The target is a DUF2584 family protein from Bacillota, and the sequence used here may be just one domain of it. The binder is a nanobody (VHH) of 120 residues, numbered sequentially along its chain. Nothing here rests on binding measurements: every structure and every effect is a prediction.

Target sequence: MGMIIEFNWFMVVANENKILEEQENLFYTIKSEKRIYPIGFQIPLIVKEQGCIGMIKVLKTVINEKETRIYFNKTESFDMKSAVATHYYERYLDFKKREKEINP

Starting binder: DVQLVESGGGLVQAGGSLGLSCAASGTISRTKKYGWYRQAPGKQREMVATSNVMGTITYADSAKGRFTISRDNAKNTVYLQMNSLKPEDTAVYYCNYAVYYEKGGTRDYWGQGTQVTVSS

The site on the target runs from helical residues E16 to K18, through I19, onto strands carrying L20, E21, F27, Y28, I30, L45, I53, G54, R69, K74, S77 and F78, and out to D79 in a loop. It mixes charged groups with hydrophobic side chains. Each mutant is made from the best design so far, called the baseline, and compared with it.

## Mutant 1: T31I

Would T31I leave the nanobody binding the target any differently from the starting design?

Prediction: Yes, far more weakly.

The binder's T31, in CDR1, only grazes target E21. Isoleucine replaces its hydroxyl with hydrocarbon and forms a backbone-to-backbone hydrogen bond with E21, but CDR3 shifts its contacts. Binder Y100 leaves target E16 and N17 for L20, while binder E102 loses touch with L20. The bulkier side chain may disturb how the neighbouring loops sit, at a cost the new bond cannot repay. The baseline keeps T31.

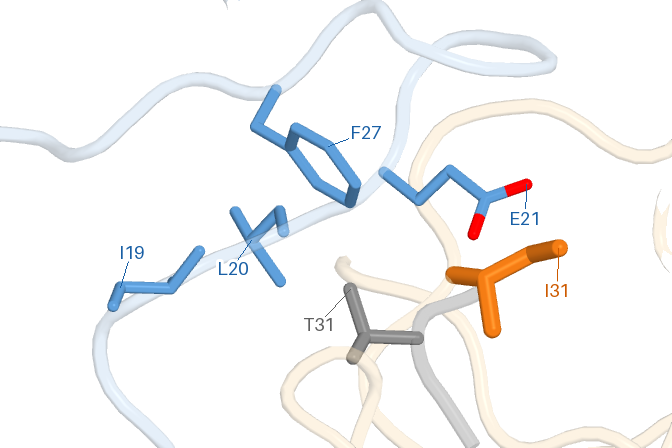
T31I beside target I19, L20, E21 and F27, with the old side chain in gray, the new one in orange and target residues in blue. Dashes in these pictures mark polar contacts in a single prediction; a bond that most other predictions lack is treated as absent in the text.

## Mutant 2: E102I

Statement: E102I would impair recognition of the target. True?

Prediction: True, recognition would be severely impaired.

In CDR3, the binder's E102 lies against target L20, Y28 and I30, hydrogen-bonds to Y28 and forms a salt bridge with R69. Isoleucine might seem to suit the hydrophobic neighbours, but it can make neither polar interaction, and the mutant cannot be placed reliably on the target. The carboxylate is probably an anchor, and E102 stays.

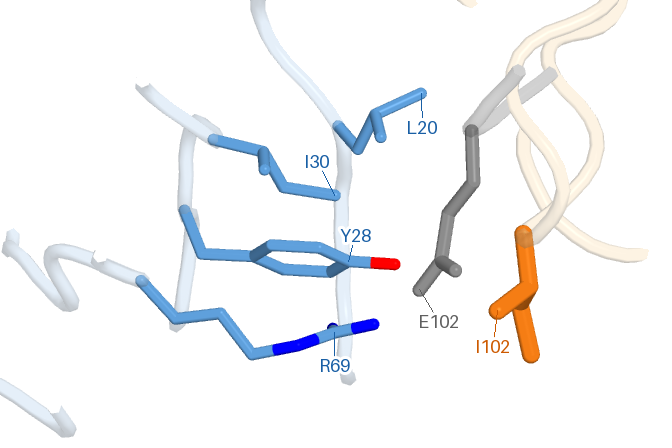
E102I, laid onto the earlier design's pose, with target L20, Y28, I30 and R69.

## Mutant 3: Y100F

Does the Y100F mutant retain less affinity for the target than the baseline?

Prediction: No, it holds more.

The binder's Y100, also in CDR3, rests against target E16 and N17, and phenylalanine does the same. Since the partners are unchanged, they do not explain the gain. The tyrosine hydroxyl makes no evident hydrogen bond to the target, so removing it may spare the cost of shielding a polar group from water. Y100F joins the baseline.

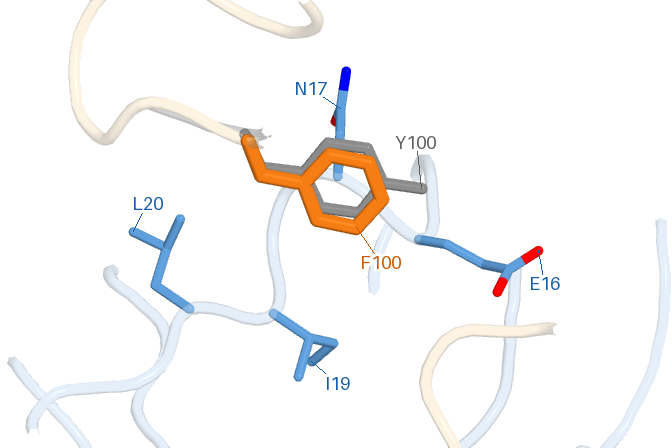
Y100F with target E16, N17, I19 and L20.

## Mutant 4: Y59G

Claim: the Y59G mutant and the baseline bind the target about equally. True or false?

Prediction: True, about equally.

Neither tyrosine nor glycine at this CDR2 position keeps up any contact with the target. Nearby, binder N52 gains a hydrogen bond to the backbone of target F78, and binder T56 settles against F78 and D79, while binder M54 loses contact with target G54. These shifts bring no net benefit, and Y59 remains.

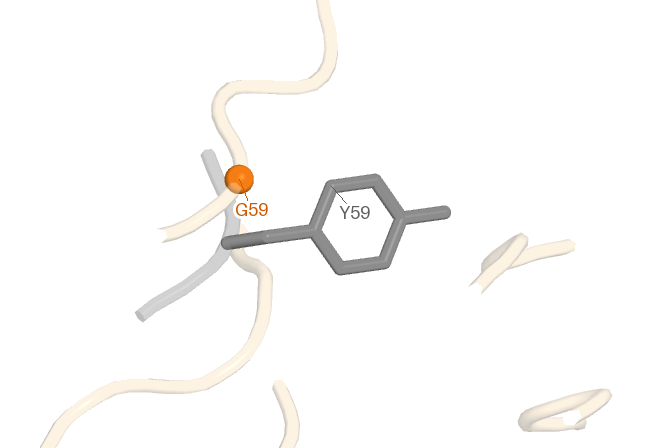
Y59G, with no target residue near enough to be drawn.

## Mutant 5: Y101R

True or false: Y101R would cost the nanobody some of its binding to the target.

Prediction: False; binding is retained.

Although it lies between F100 and E102 in the binder's CDR3, Y101 merely brushes target L20, as does arginine. With so little contact, trading an aromatic ring for a positive charge appears to matter little. The mutation is not carried forward.

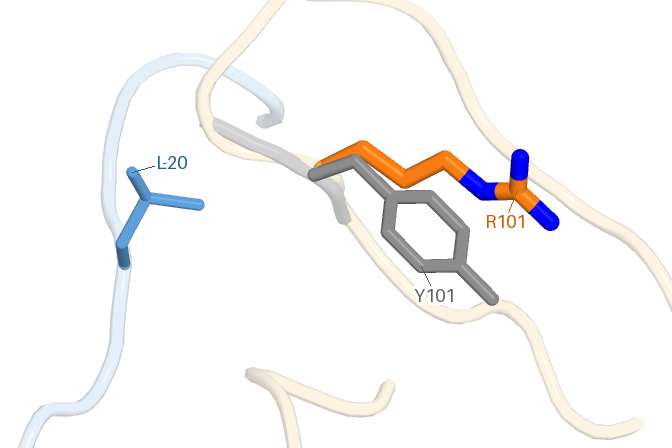
Y101R next to target L20.

## Mutant 6: F100H

Is the F100H mutant a poorer binder of the target than the baseline?

Prediction: Yes, a poorer binder.

The binder's F100 touches both E16 and N17 of the target, whereas histidine holds on to N17 alone. Binder K33 also stops lying against E16. Histidine is smaller and more polar than phenylalanine, and together with the tyrosine result this suggests that the position prefers a wholly nonpolar ring. F100 is kept.

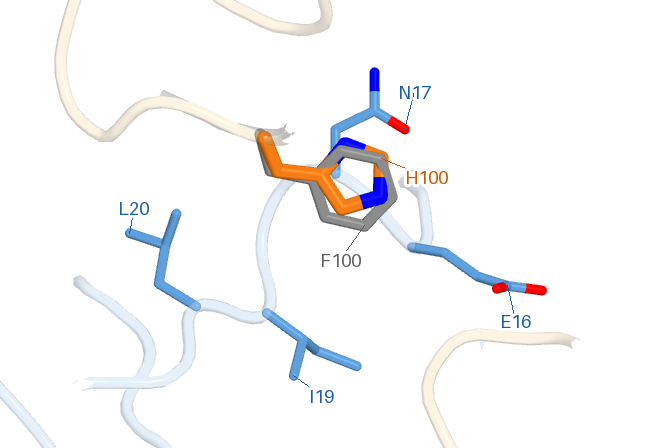
F100H with target E16, N17, I19 and L20.

## Mutant 7: E102D

Would E102D leave the nanobody binding the target any differently from the baseline?

Prediction: Yes, more weakly.

Aspartate preserves the hydrogen bond to target Y28, the salt bridge to R69 and the contacts with L20 and I30, and it also rests against Y28. The contacts alone therefore do not account for the loss. Being one methylene shorter, aspartate may reach the same partners with poorer geometry. Length seems to matter as well as charge, and the binder keeps E102.

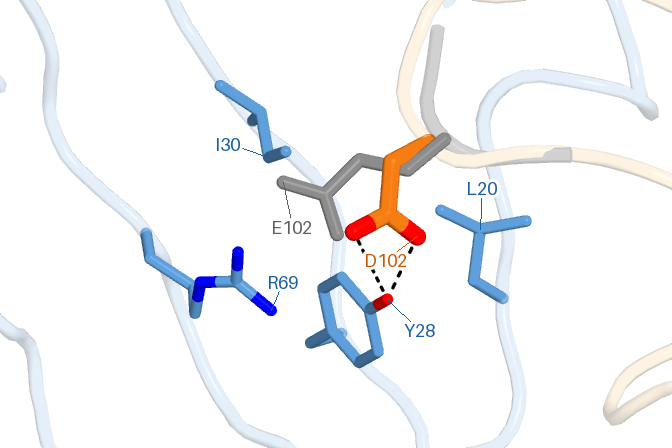
E102D with target L20, Y28, I30 and R69.

## Mutant 8: K33G

Statement: K33G would impair recognition of the target. True?

Prediction: True, and by a large margin.

The binder's K33, in CDR1, lays its side chain against target E16 and forms a salt bridge with it. Glycine has no lasting contact with the target, and binder M54 also loses touch with target G54. Removing the charge pair is the likeliest cause, though glycine may loosen the backbone too. K33 stays.

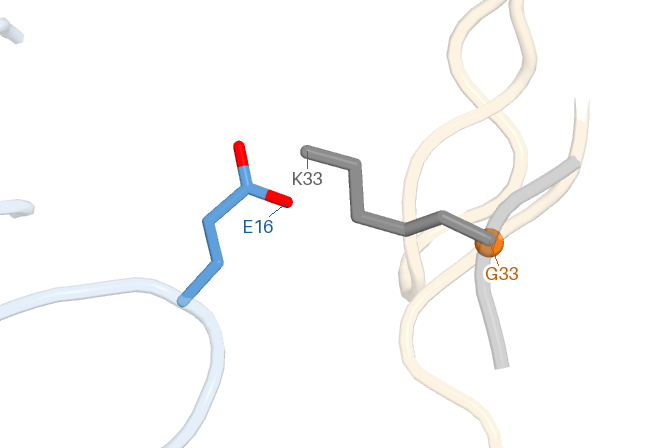
K33G opposite target E16.

## Mutant 9: M54L

Does the M54L mutant retain less affinity for the target than the baseline?

Prediction: No, it holds more.

In CDR2, the binder's M54 sits among target L45, I53, G54 and K74, with a backbone hydrogen bond to S77. Leucine keeps L45, I53 and K74, exchanges G54 for the aromatic F27, and moves its backbone bond to K74. Binder N52 also gains a hydrogen bond to the backbone of target F78, and binder T56 gains hydrogen bonds with S77. The branched, less flexible leucine plausibly fits this hydrophobic patch better and helps seat the loop. M54L joins Y100F in the baseline.

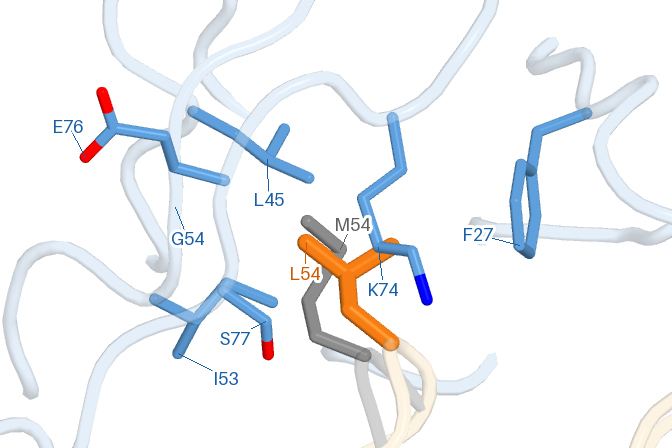
M54L with target F27, L45, I53, G54, K74, E76 and S77.

## Mutant 10: T58S

Claim: the T58S mutant and the baseline bind the target about equally. True or false?

Prediction: True, about equally.

The binder's T58, in CDR2, makes only glancing contact with target D79, while serine forms a hydrogen bond to it. Such a bond may gain little if water can satisfy both partners just as well. T58 remains.

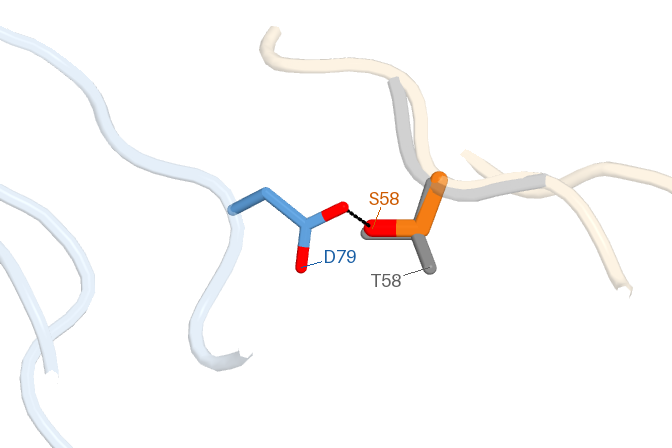
T58S next to target D79.

## Mutant 11: T56K

True or false: T56K would cost the nanobody some of its binding to the target.

Prediction: False; binding is retained.

The binder's T56, in CDR2, hydrogen-bonds to target S77 and to the backbone of F78, and it lies against S77, F78 and D79. Lysine keeps only the close contact with S77 and F78, and makes no salt bridge to D79. The lost hydrogen bonds apparently contribute less than their appearance suggests. The baseline is unchanged.

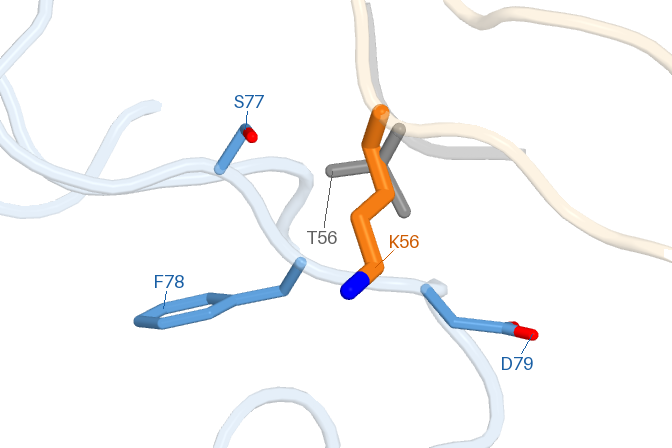
T56K with target S77, F78 and D79.

## Mutant 12: T56Y

Is the T56Y mutant a poorer binder of the target than the baseline?

Prediction: No, an equivalent binder.

Tyrosine also gives up the threonine's hydrogen bonds, but it stays against target S77, F78 and D79. With small polar, long charged and aromatic side chains all faring alike, this binder position probably has room to spare. T56 is kept.

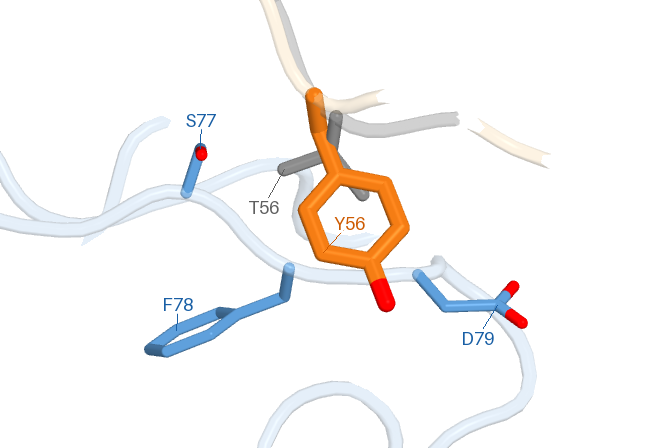
T56Y with target S77, F78 and D79.

## Mutant 13: T31S

Would T31S leave the nanobody binding the target any differently from the baseline?

Prediction: Yes, more strongly.

In the current baseline, the binder's T31 touches target L20 and hydrogen-bonds to the backbone of E21. Serine does both, so the contacts leave the gain unexplained. Dropping the methyl group may ease crowding while preserving the hydroxyl, which would fit the poor showing of the larger isoleucine earlier. T31S joins the baseline.

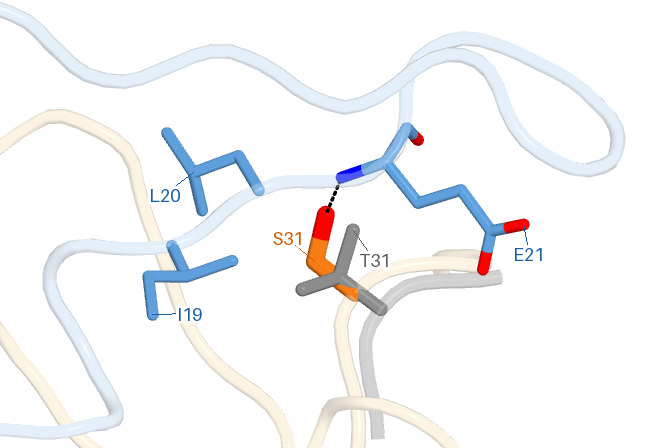
T31S with target I19, L20 and E21.

## Mutant 14: Y59G

Statement: Y59G, now alongside T31S/M54L/Y100F, would impair recognition of the target. True?

Prediction: Not true; recognition stays steady.

Binder position 59 again has no persistent contact with the target, before or after the mutation. This time binder N52 gains a hydrogen bond to target S77 and binder L54 comes to rest against S77, but these adjustments make no appreciable difference. Y59 stays.

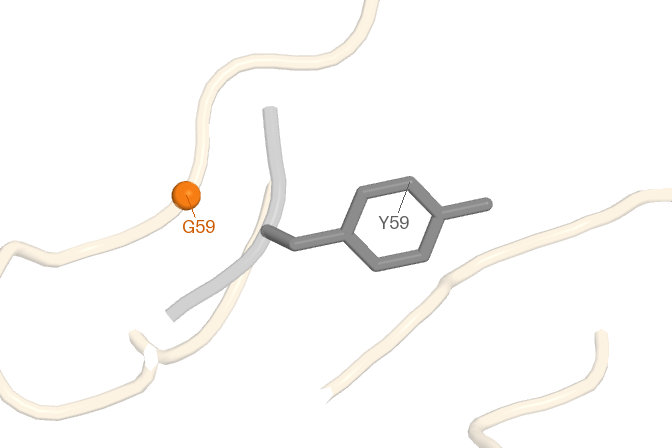
Y59G, with no target residue within drawing range.

## Mutant 15: L54N

Does the L54N mutant retain less affinity for the target than the baseline?

Prediction: Yes, it retains far less.

The binder's L54 nestles among target F27, L45, I53 and K74, with a backbone hydrogen bond to K74. With asparagine, no dependable binding arrangement emerges. Asparagine resembles leucine in shape, but its amide needs hydrogen-bond partners that this largely hydrophobic patch is unlikely to supply. Nonpolar character thus seems essential here, and L54 is kept.

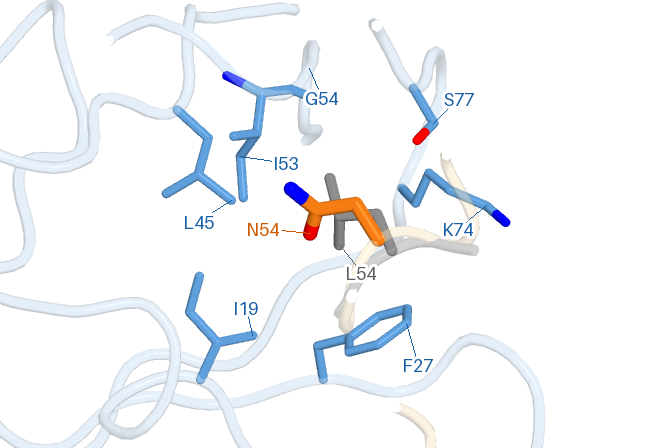
L54N, laid onto the earlier design's pose, with target I19, F27, L45, I53, G54, K74 and S77.

## Mutant 16: S29P

Claim: the S29P mutant and the baseline bind the target about equally. True or false?

Prediction: True, about equally.

The binder's S29, in CDR1, does not engage the target consistently, and neither does proline. Proline restricts the backbone, but the loop seems to tolerate that here without benefiting. The mutation is not adopted.

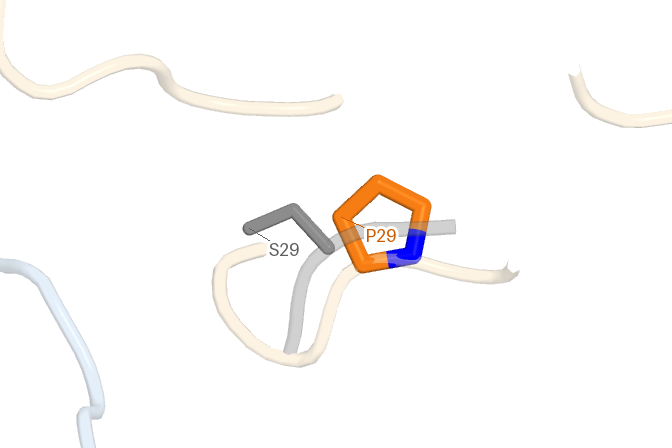
S29P, with no target residue close enough to be drawn.

## The final design

The best design is T31S/M54L/Y100F. It is predicted to bind far better than the starting nanobody, and its interface is modelled with confidence.

Final binder: DVQLVESGGGLVQAGGSLGLSCAASGTISRSKKYGWYRQAPGKQREMVATSNVLGTITYADSAKGRFTISRDNAKNTVYLQMNSLKPEDTAVYYCNYAVFYEKGGTRDYWGQGTQVTVSS

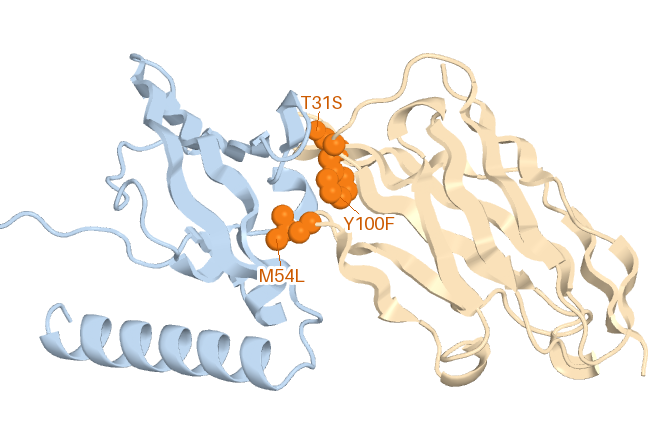
The whole final complex, with the target in pale blue, the binder in pale orange and the side chains that differ from the start as orange spheres.

## What this target wants

The predictions favor a binder that meets the target's charges and fills its hydrophobic patch. Binder position 33 is well served by lysine, paired with target E16. Position 102 calls for glutamate, which reaches target R69 and Y28 and does better than the shorter aspartate. Position 54 needs a hydrophobic side chain among target F27, L45 and I53, with leucine ahead of methionine. Phenylalanine is favored at position 100, against target E16 and N17, and the small hydroxyl side chain of serine at position 31, beside target L20 and E21.

Binder R30, N52, V53 and T106 also touch the target, but they are never mutated, so their importance is untested. Positions 29, 56, 58, 59 and 101 tolerate the mutations tried without a predicted gain, even where hydrogen bonds come or go.

The predictions argue against removing either salt bridge, shortening E102, placing a polar residue such as asparagine at 54 or histidine at 100, and putting a bulky hydrophobic side chain at 31.